# Mutating a nanobody against a Bacteroidota COQ10 START domain

A surface that mixes charged side chains with aromatic rings poses a chemical problem: a binder must cover the greasy parts without stranding polar groups away from water. The site studied here, on a coenzyme Q-binding protein COQ10 START domain-containing protein from Bacteroidota, was such a surface. All structures and binding outcomes below were computed, not measured.

Target sequence: MSQFFYQCTVGLPVDTIDLYQWLTSLSEADYQRFSSGHRAIGLCRTEDGEGMINVESIGGNLLVQHYTIVQKDRTALKLVSPRTDAYLFHLLKMKVGVEWRMSIRYRDEESCLFTCEIGVSYPNELLAMASRFVAGPYFISRHLNEEAPRFAQDIERKFRNW

Starting nanobody: QVQLQESGGGLVQAGGSLRLSCAASGRTFSIIKIGWFRKAPGKEREFVAAILWLSGYSYYADSVKGRFAFSRDNAKNTVYLQMNSLKPEDTAVYYCVAKGFGGYDTNPGDNVKYWGQGTQVTVSS

A model of the two together, with the target as the first chain:
């Protein structure tokens, strides 16, 4: 599993934020503002509980994540999409595993540390190597570095004081 | 839109208790948090306490920690602020305020605030 993370400070006390409410209240317009590659987002119901479908383009490849929300804490989220649809150059369809984690932790009385993590799993080693050959990790990391600071900014704006 | 109806204010002797209520109606699904602010004559409005709408987690100003406590009745979309061990310096008009996600016509990411009418709390010495 390839792992990518972003971390920054949010200028709010950890006790004033609800990450689960933030995630489940995102509009499609919000989602599209976080990255030029973001297309669509929607809450749904799965066999395993509450889920979310995200559509985005990374490095010219279209992804449709079918998330189940498996950790729904105020301070920590985990979403898993073990059968994400990936459309490579609109020619090759494949499945990839995706994990999406977000958390906040106490930093001081006026701020918290925000972490956003993405894990990607490929069906086999050949596809994992092919991904590295076409700079897949670079594009994933670049995308995370674009979107995650904007997640943090949106959290701060929505939960900041009155 | 969200509407707030406050109640529970009044006159009490020092050391006594009151329970404030704030009933929310309208687009309550858009509420991020409900809070109480108070305004005493000659002083600026100050934060008292807040409750996060979805989780129910609450947090308090230092001046009221340990004396004030939130509770809620989700069926009635109502939050309560139990105020114990009241002091003359708690005397103020208490305002319920809701902060919610913006609607269709607001700027992306902007939040909207809804204020109650205020309820007087008077603590005699």
């Amino acid at each position: 599993m390839s792992q990518f993370f972003y971390q920054c400070t949010v200028g709010l006390p950890v006790d004033t934020i609800d990450l689960y409410q933030w995630l489940t209240s995102l509009s499609e317009a919000d989602y599209q503002r976080f990255s030029s590659g973001h297309r669509a987002i929607g809450l749904c119901r799965t066999e395993d509980g509450e889920g979310m479908i995200n559509v985005e383009s990374i490095g010219g490849n279209l992804l449709v994540q079918h998330y189940t929300i498996v950790q729904k804490d105020r301070t920590a989220l985990k979403l898993v999409s073990p059968r994400t649809d990936a459309y490579l150059f609109h020619l090759l369809k494949m499945k990839v595993g995706v994990e999406w984690r977000m958390s906040i932790r106490y930093r001081d009385e006026e701020s918290c540390l925000f972490t956003c993590e993405i894990g990607v799993s490929y069906p086999n080693e050949l596809l994992a190597m092919a991904s590295r050959f076409v700079a897949g990790p670079y594009f994933i990391s670049r995308h995370l570095n674009e979107e995650a600071p904007r997640f943090a900014q949106d959290i701060e704006r929505k939960f900041r004081n009155w | 839109q969200v509407q707030l109806q406050e109640s529970g204010g009044g006159l009490v002797q020092a050391g006594g208790s009151l329970r404030l209520s704030c009933a929310a109606s309208g687009r309550t699904f858009s509420i991020i948090k409900i809070g109480w602010f108070r305004k005493a004559p000659g002083k600026e409005r100050e934060f008292v306490a807040a409750i996060l709408w979805l989780s129910g987690y609450s947090y308090y100003a230092d001046s009221v920690k340990g004396r004030f406590a939130f509770s809620r009745d989700n069926a009635k979309n109502t939050v309560y602020l139990q105020m114990n061990s009241l002091k003359p310096e708690d005397t103020a008009v208490y305002y319920c305020v809701a902060k919610g996600f913006g609607g269709y016509d607001t700027n992306p990411g902007d939040n909207v605030k809804y204020w109650g009418q205020g309820t007087q709390v008077t603590v005699s010495s």

Residues are numbered sequentially along each chain, without an antibody numbering scheme. Every mutation was in the nanobody, and each variant was built on and compared with the current lead, initially the starting design.

In the starting model, the nanobody's CDR1 loop lay against target Gln21 and Phe159, while CDR2 covered target Asp15, Thr16, Asp18, Tyr20 and Arg74. CDR3 ran along the target's C-terminal stretch, Arg157 to Trp162.

## Variant 1

The short version for Gly35 to Ala, Leu52 to Phe and Gly109 to Ser: likely worse binding. Each added contact locally. Ala35 in CDR1 met target Trp162, and Ser109 in CDR3 hydrogen-bonded to target Arg33. In CDR2, Phe52 kept leucine's partners, target Thr16 and Arg74, and also reached Ile17, Asp18 and Phe159. However, hydrogen bonds from binder Ser55 to target Asp18 and binder Lys113 to target Trp162 disappeared, so the added bulk may have displaced its neighbours.

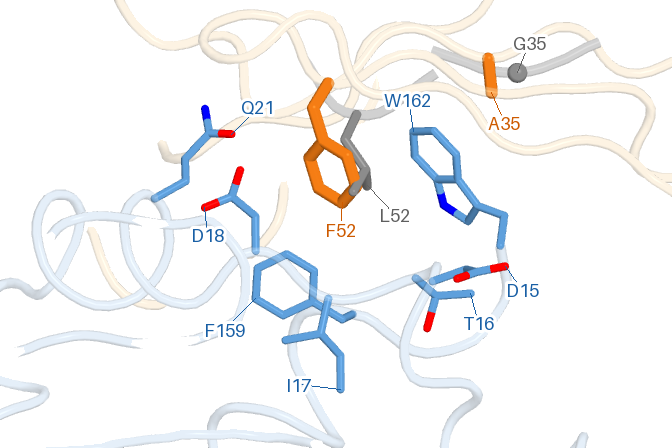
Leu52 to Phe and Gly35 to Ala near target Thr16, Phe159 and Trp162, with old side chains gray, new ones orange and target residues blue. Dashes in these pictures mark polar contacts in a single prediction; some don't hold up in repeat predictions, and the text doesn't count them.

## Variant 2

The predicted effect of Ser55 to Lys and Tyr59 to Leu, both in CDR2, was a large reduction in binding. No reliable complex emerged. Ser55 had bonded through its backbone to target Asp18, and Tyr59 had rested against target Asp15 and Thr16. Lysine may have been unwelcome near target Arg74, or leucine a poor substitute for a flat ring.

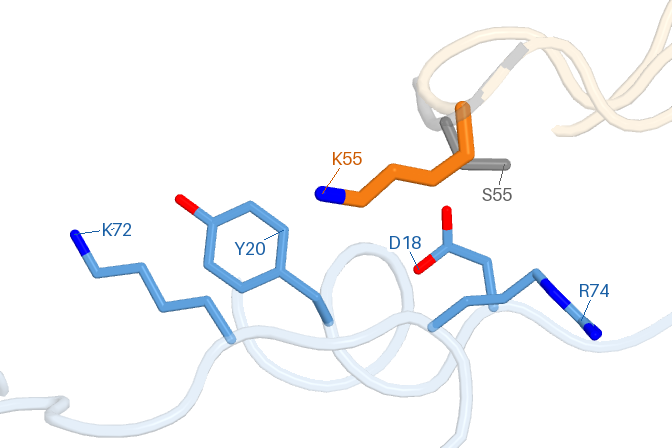
Ser55 to Lys, with target Asp18, Tyr20, Lys72 and Arg74.

## Variant 3

The computed affinity conferred by Ala98 to Asn, Lys99 to Gln and Gly109 to Trp, all in CDR3, trailed far behind the current lead's. The model could not place this variant with confidence. Lys99 had bonded to the backbone of target Arg160 and Asn161 and leaned on Trp162, whereas Ala98 and Gly109 had only grazed the target. Tryptophan may have been too large for the glycine's place.

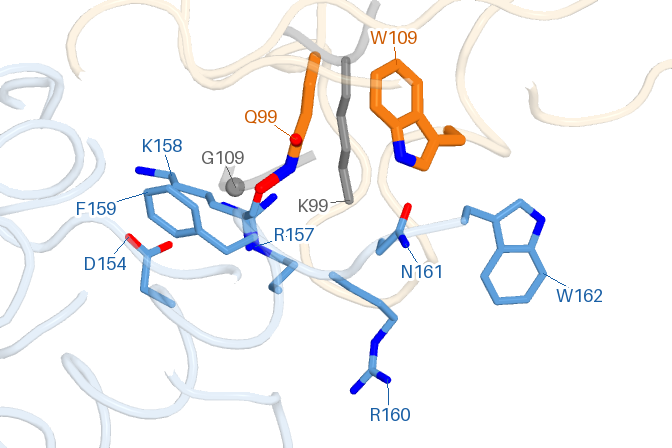
Lys99 to Gln and Gly109 to Trp beside target Asp154 and Arg157 through Trp162.

## Variant 4

Per the model, binding after Thr106 to Ser and Gly109 to Ser in CDR3 moved upward. Thr106 had lacked a steady partner, but the Ser106 backbone hydrogen-bonded to target Arg33. Ser109 only brushed target Arg157. Binder Ala50 gained contact with target Trp162, while binder Lys113 lost its hydrogen bond there. The serines may have helped the loop settle, and this variant became the current lead.

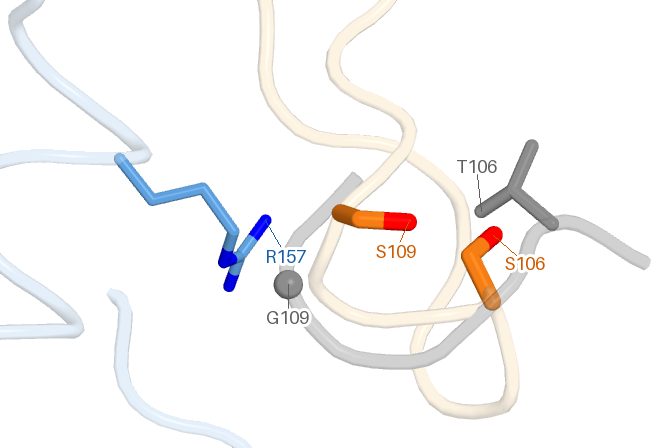
Gly109 to Ser and Thr106 to Ser with target Arg157, the old binder overlaid on the new pose.

## Variant 5

Bearing Gly35 to Leu, Ala98 to Ile and Ser106 to Tyr, the nanobody was predicted to bind with about unchanged strength. Leu35 reached target Asn161, but Ile98 and Tyr106 found no lasting partner, and the bond to target Arg33 went. Binder Lys33, Phe47 and Ala50 lost contact with target Trp162, while binder Leu52 and Tyr59 gained contacts nearby. Gains and losses apparently cancelled, and the lead stayed.

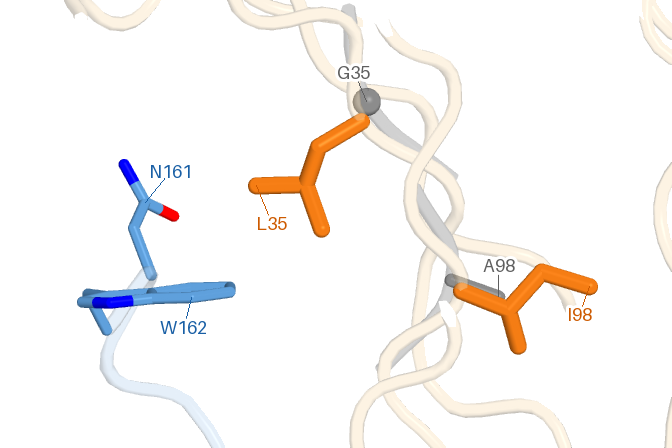
Gly35 to Leu and Ala98 to Ile near target Asn161 and Trp162.

## Variant 6

In predicted binding, the variant with Ile31 to Gln, Ala50 to Leu and Pro108 to Gln was severely impaired. It gave no dependable structure. Ile31 in CDR1 had bonded through its backbone to target Gln21, Ala50 in CDR2 had touched target Trp162, and Pro108 in CDR3 had engaged target Arg33 and Arg157. Crowding the tryptophan or loosening CDR3 were both plausible causes.

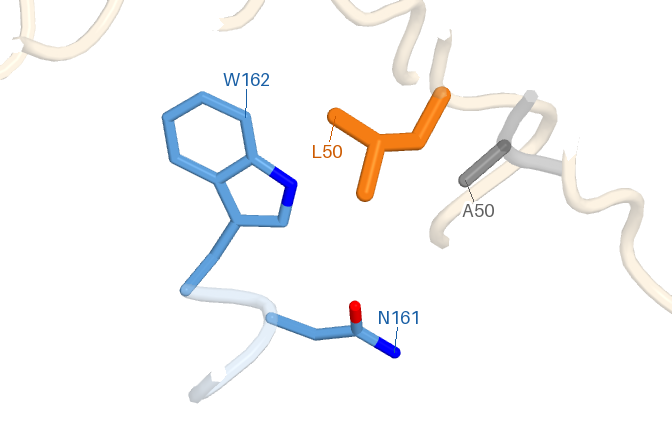
Ala50 to Leu beside target Asn161 and Trp162.

## Variant 7

The short version for Ile32 to Leu, Phe101 to Leu and Asp110 to Glu: likely better binding. In CDR1, Ile32 had contacted only target Phe159, whereas Leu32 also reached Gln21 and Lys158. In CDR3, Leu101 traded target Ser25 for Lys158, and Glu110 remained marginal near target Arg157. Binder Asn111 lost its bond to the Lys158 backbone. The leucines may have compensated by covering that lysine's hydrocarbon stem. All three mutations entered the current lead.

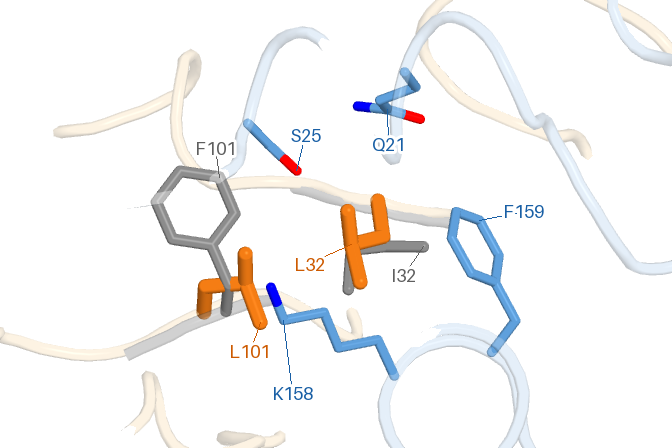
Ile32 to Leu and Phe101 to Leu among target Gln21, Ser25, Lys158 and Phe159.

## Variant 8

The modelled effect of Tyr57 to Arg, Leu101 to Met and Ser106 to His was a steep drop in binding. Tyr57 in CDR2 had spanned target Asp15 and Arg74, hydrogen-bonding to the aspartate. Arg57 formed a salt bridge with Asp15 but put positive charge beside Arg74, which may have cancelled the benefit. Met101 left target Lys158 for Ser25, and His106 merely skimmed target Ser27 and Asp30.

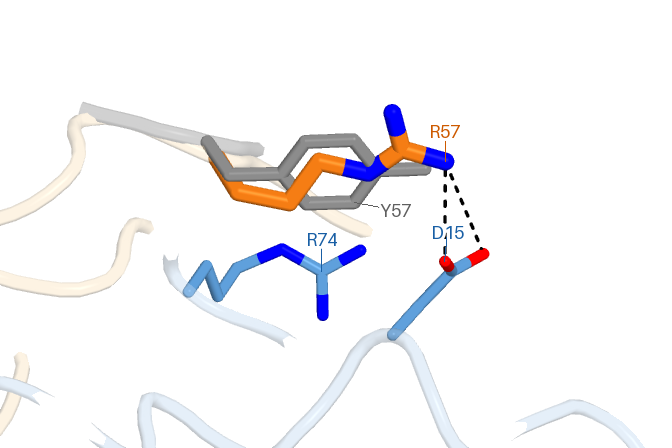
Tyr57 to Arg with target Asp15 and Arg74.

## Variant 9

The predicted affinity conferred by Trp53 to Leu and Leu101 to Trp fell far short of the current lead's. Position 53 in CDR2 hardly met target Gln21 with either side chain. Trp101 kept target Lys158 and added Ser25, and binder Leu32 gained a backbone bond to target Gln21. These contacts did not explain the loss.

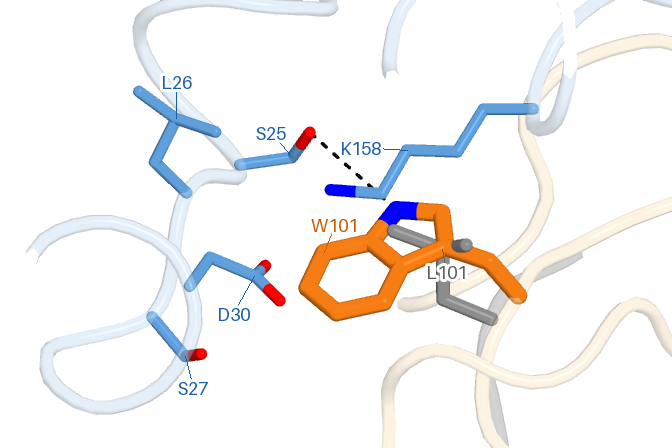
Leu101 to Trp near target Ser25, Ser27, Asp30 and Lys158.

## Variant 10

Per the model, binding after Lys99 to Leu, Asn111 to Pro and Lys113 to Val in CDR3 moved upward. Leu99 gave up lysine's hydrogen bonds to the target backbone and nestled against target Phe159, Arg160 and Trp162. Pro111 exchanged a bond to the target Arg157 backbone for close contact with Arg157, Lys158 and Arg160. Val113 withdrew from target Trp162, and binder Glu110 formed a salt bridge with target Arg157.

Removing two positive charges probably suited this basic stretch, while proline may have stiffened the loop. The three mutations were carried forward together.

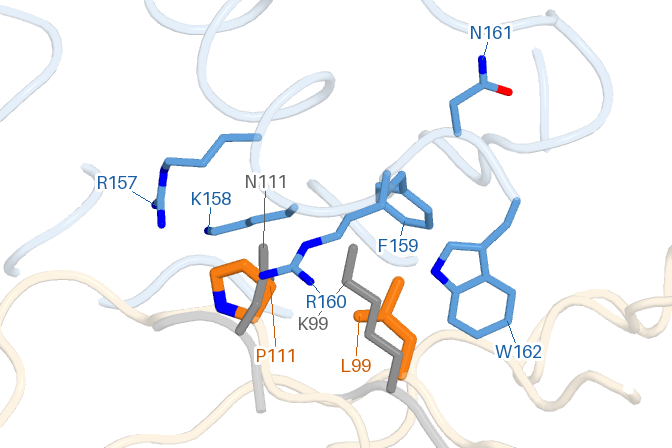
Lys99 to Leu and Asn111 to Pro along target Arg157 through Trp162.

## Variant 11

Bearing Leu32 to Phe, Tyr57 to Lys and Ser109 to Thr, the nanobody was predicted to bind less strongly. Phe32 added target Ser25 to leucine's contacts. Thr109 kept the bonds that Ser109 by then made to target Asp30 and Arg157, and added Ser27. However, Lys57 lost the hydrogen bond to target Asp15 and brought like charge near Arg74. Binder Lys33 also lost its bonds to the backbone of target Thr16 and Arg160. These costs seemed to outweigh the additions.

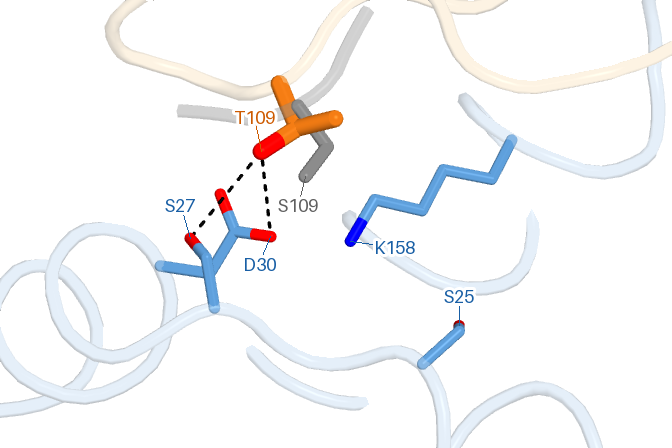
Ser109 to Thr near target Ser25, Ser27, Asp30 and Lys158.

## Variant 12

In computed binding, the variant with Leu54 to Asn, Ser55 to Arg and Tyr57 to Asp in CDR2 was impaired. Arg55 replaced serine's hydrogen bonds to target Asp18 with a salt bridge, and Asp57 formed another with target Arg74. But Asn54 lost leucine's contact with target Tyr20, and Asp57 no longer reached target Asp15. Exposed ion pairs must compete with water, and these may not have repaid the lost packing.

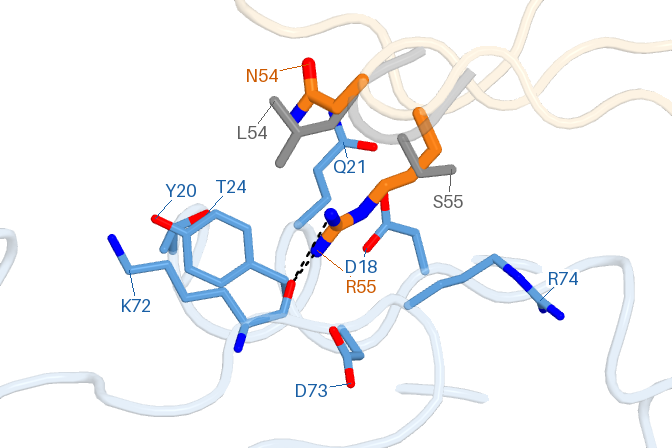
Ser55 to Arg and Leu54 to Asn near target Asp18, Tyr20, Gln21 and Arg74.

## Variant 13

The short version for Tyr57 to Phe, Leu99 to Ile and Asn107 to Arg: likely little change in binding. Phe57 still lay across target Asp15 and Arg74 without the hydrogen bond, suggesting that the ring mattered more than the hydroxyl. Ile99 kept target Arg160 and Trp162 but lost Phe159, which binder Leu52 picked up. Arg107 in CDR3 stayed peripheral, near target Ser27 and Ala29. The lead was retained.

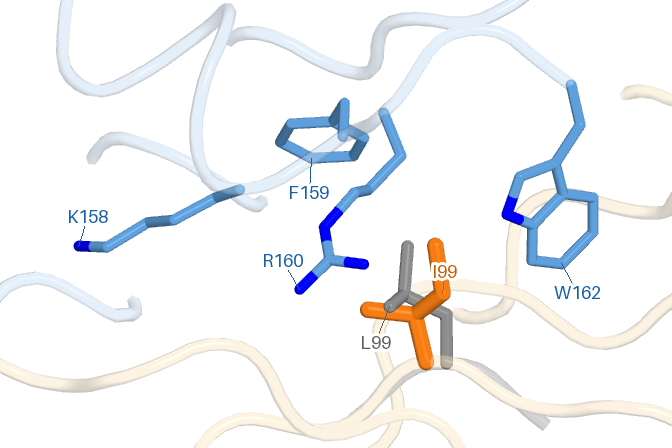
Leu99 to Ile beside target Phe159, Arg160 and Trp162.

## Variant 14

The predicted effect of Leu52 to Tyr, Trp53 to Thr and Leu54 to Gly was a large reduction in binding. Tyr52 bonded to the backbone of target Phe159 but left Arg74, and Thr53 bonded to target Gln21. Gly54 surrendered leucine's packing against target Tyr20 and Gln21. Binder Lys33 lost its bonds to target Thr16 and Arg160, and binder Ser55 its backbone bond to target Asp18. The new polar contacts apparently could not replace the original fit.

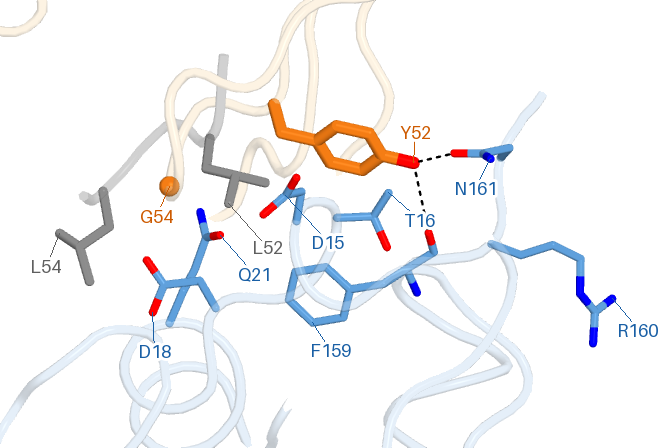
Leu52 to Tyr and Leu54 to Gly near target Thr16, Asp18, Gln21 and Phe159.

## Variant 15

The computed affinity conferred by Gly35 to Pro, Leu52 to Ala and Pro111 to Lys lagged far behind the current lead's. Pro35 touched target Trp162, but binder Val97 lost it. Ala52 was too short to reach target Thr16 and Arg74. Lys111 bonded to the backbone of target Arg157 and Arg160, while binder Lys33 lost its own Arg160 bond. A cavity at 52, added positive charge and proline in a strand could each have contributed.

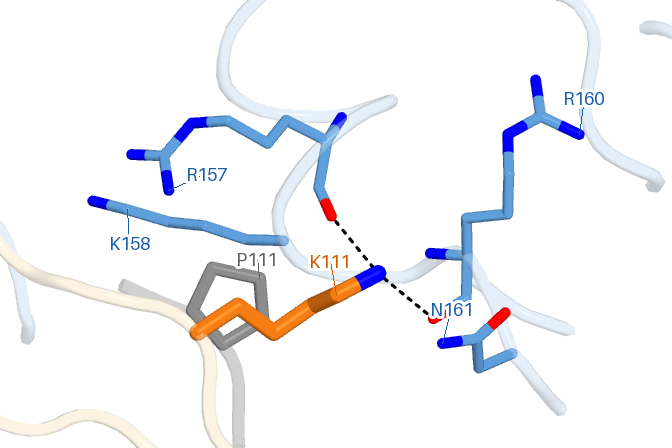
Pro111 to Lys beside target Arg157, Lys158 and Arg160.

## Variant 16

Per the model, binding after Lys33 to Gln and Tyr57 to Arg moved sharply downward. No trustworthy binding geometry was found. Lys33 in CDR1 had tied together the backbones of target Thr16, Phe159 and Arg160 while lying against Trp162. Shorter, neutral glutamine probably could not do the same. Arg57 had also appeared in variant 8, so the loss could not be assigned to Gln33 alone.

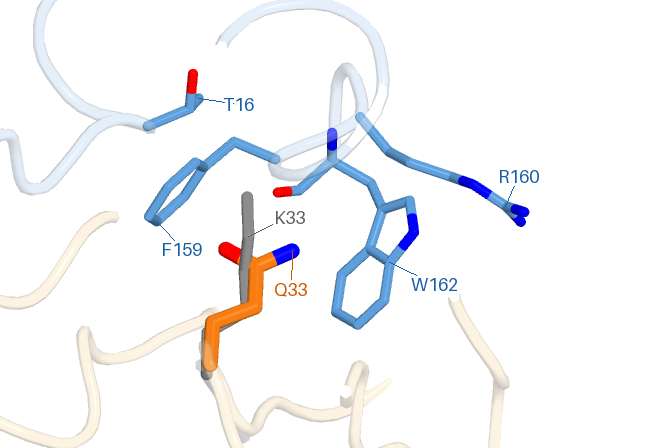
Lys33 to Gln with target Thr16, Phe159, Arg160 and Trp162, the variant overlaid on the earlier design's pose.

## Variant 17

Bearing Tyr59 to Phe and Pro111 to Leu, the nanobody was predicted to bind much less strongly. Phe59 kept target Asp15 and Thr16 but lost tyrosine's packing and hydrogen bond with Trp162. Leu111 kept target Arg157 and Lys158 but lost Arg160. Binder Lys33, Tyr57 and Leu99 also shed interactions, suggesting that the hydroxyl, the proline or both had steadied the wider interface.

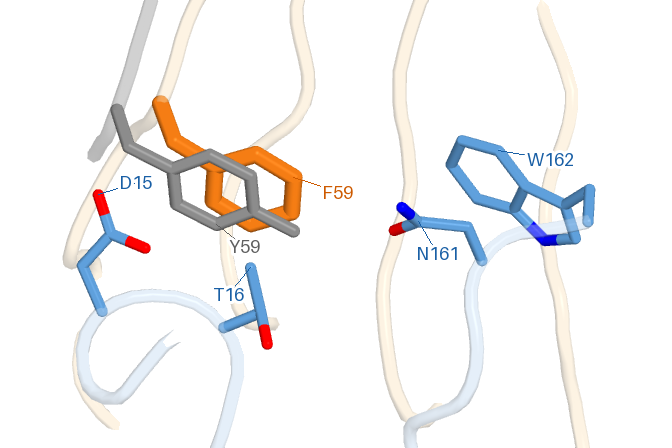
Tyr59 to Phe near target Asp15, Thr16 and Trp162.

## Variant 18

In predicted binding, the variant with Leu52 to Tyr, Leu54 to Phe and Leu99 to Ala was badly impaired. The nanobody shifted on the target. Tyr52 left target Arg74 and bonded along Phe159 to Asn161, while Phe54 abandoned target Tyr20 and Gln21 for the area around Thr16, Arg74 and Phe159. Ala99 retained only target Trp162. Binder Ile31, Leu32 and Lys33 each lost an interaction, perhaps because the larger rings pushed CDR1 out of place.

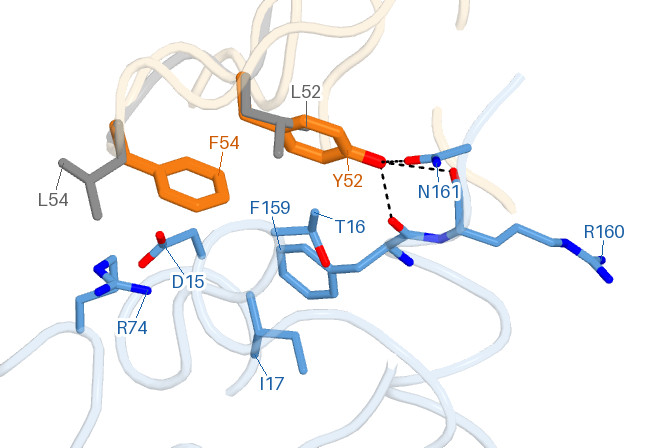
Leu54 to Phe and Leu52 to Tyr near target Thr16, Arg74 and Phe159, the old binder overlaid on the new pose.

## The final design

The best design was variant 10, which included the mutations of variants 4 and 7. It was predicted to bind far better than the starting nanobody, with a confidently modelled interface.

Final sequence: QVQLQESGGGLVQAGGSLRLSCAASGRTFSILKIGWFRKAPGKEREFVAAILWLSGYSYYADSVKGRFAFSRDNAKNTVYLQMNSLKPEDTAVYYCVALGLGGYDSNPSEPVVYWGQGTQVTVSS

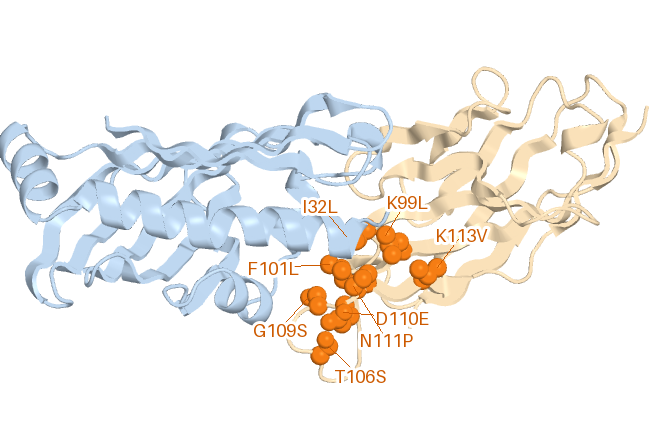
The final complex, with the target pale blue, the binder pale orange and side chains that differ from the start as orange spheres.

## What this target wants from a binder

Mutations always came in groups, so preferences at single positions remained inferences.

Along target Arg157 to Trp162, the predictions favored compact nonpolar side chains: leucine at binder positions 32 and 101, leucine or isoleucine at 99, and proline at 111. Binder Phe37, Phe47 and Val97 completed the surface against target Trp162. Specific polar contacts accompanied this packing, with binder Lys33 bonding to the target backbone, Ser109 to target Asp30, and Glu110 pairing with target Arg157.

In CDR2, the predictions favored leucines at 52 and 54 against target Thr16, Arg74, Tyr20 and Gln21, and serine at 55 for target Asp18. They also favored an uncharged aromatic ring at 57, across target Asp15 and Arg74, and tyrosine at 59, reaching target Trp162.

The changes to avoid, on these predictions, were charge at 55 or 57, larger or smaller replacements for Leu52 and Leu54, and loss of Lys33 or Pro111. New hydrogen bonds and salt bridges tended not to pay when existing packing or Lys33's backbone bonds were lost with them.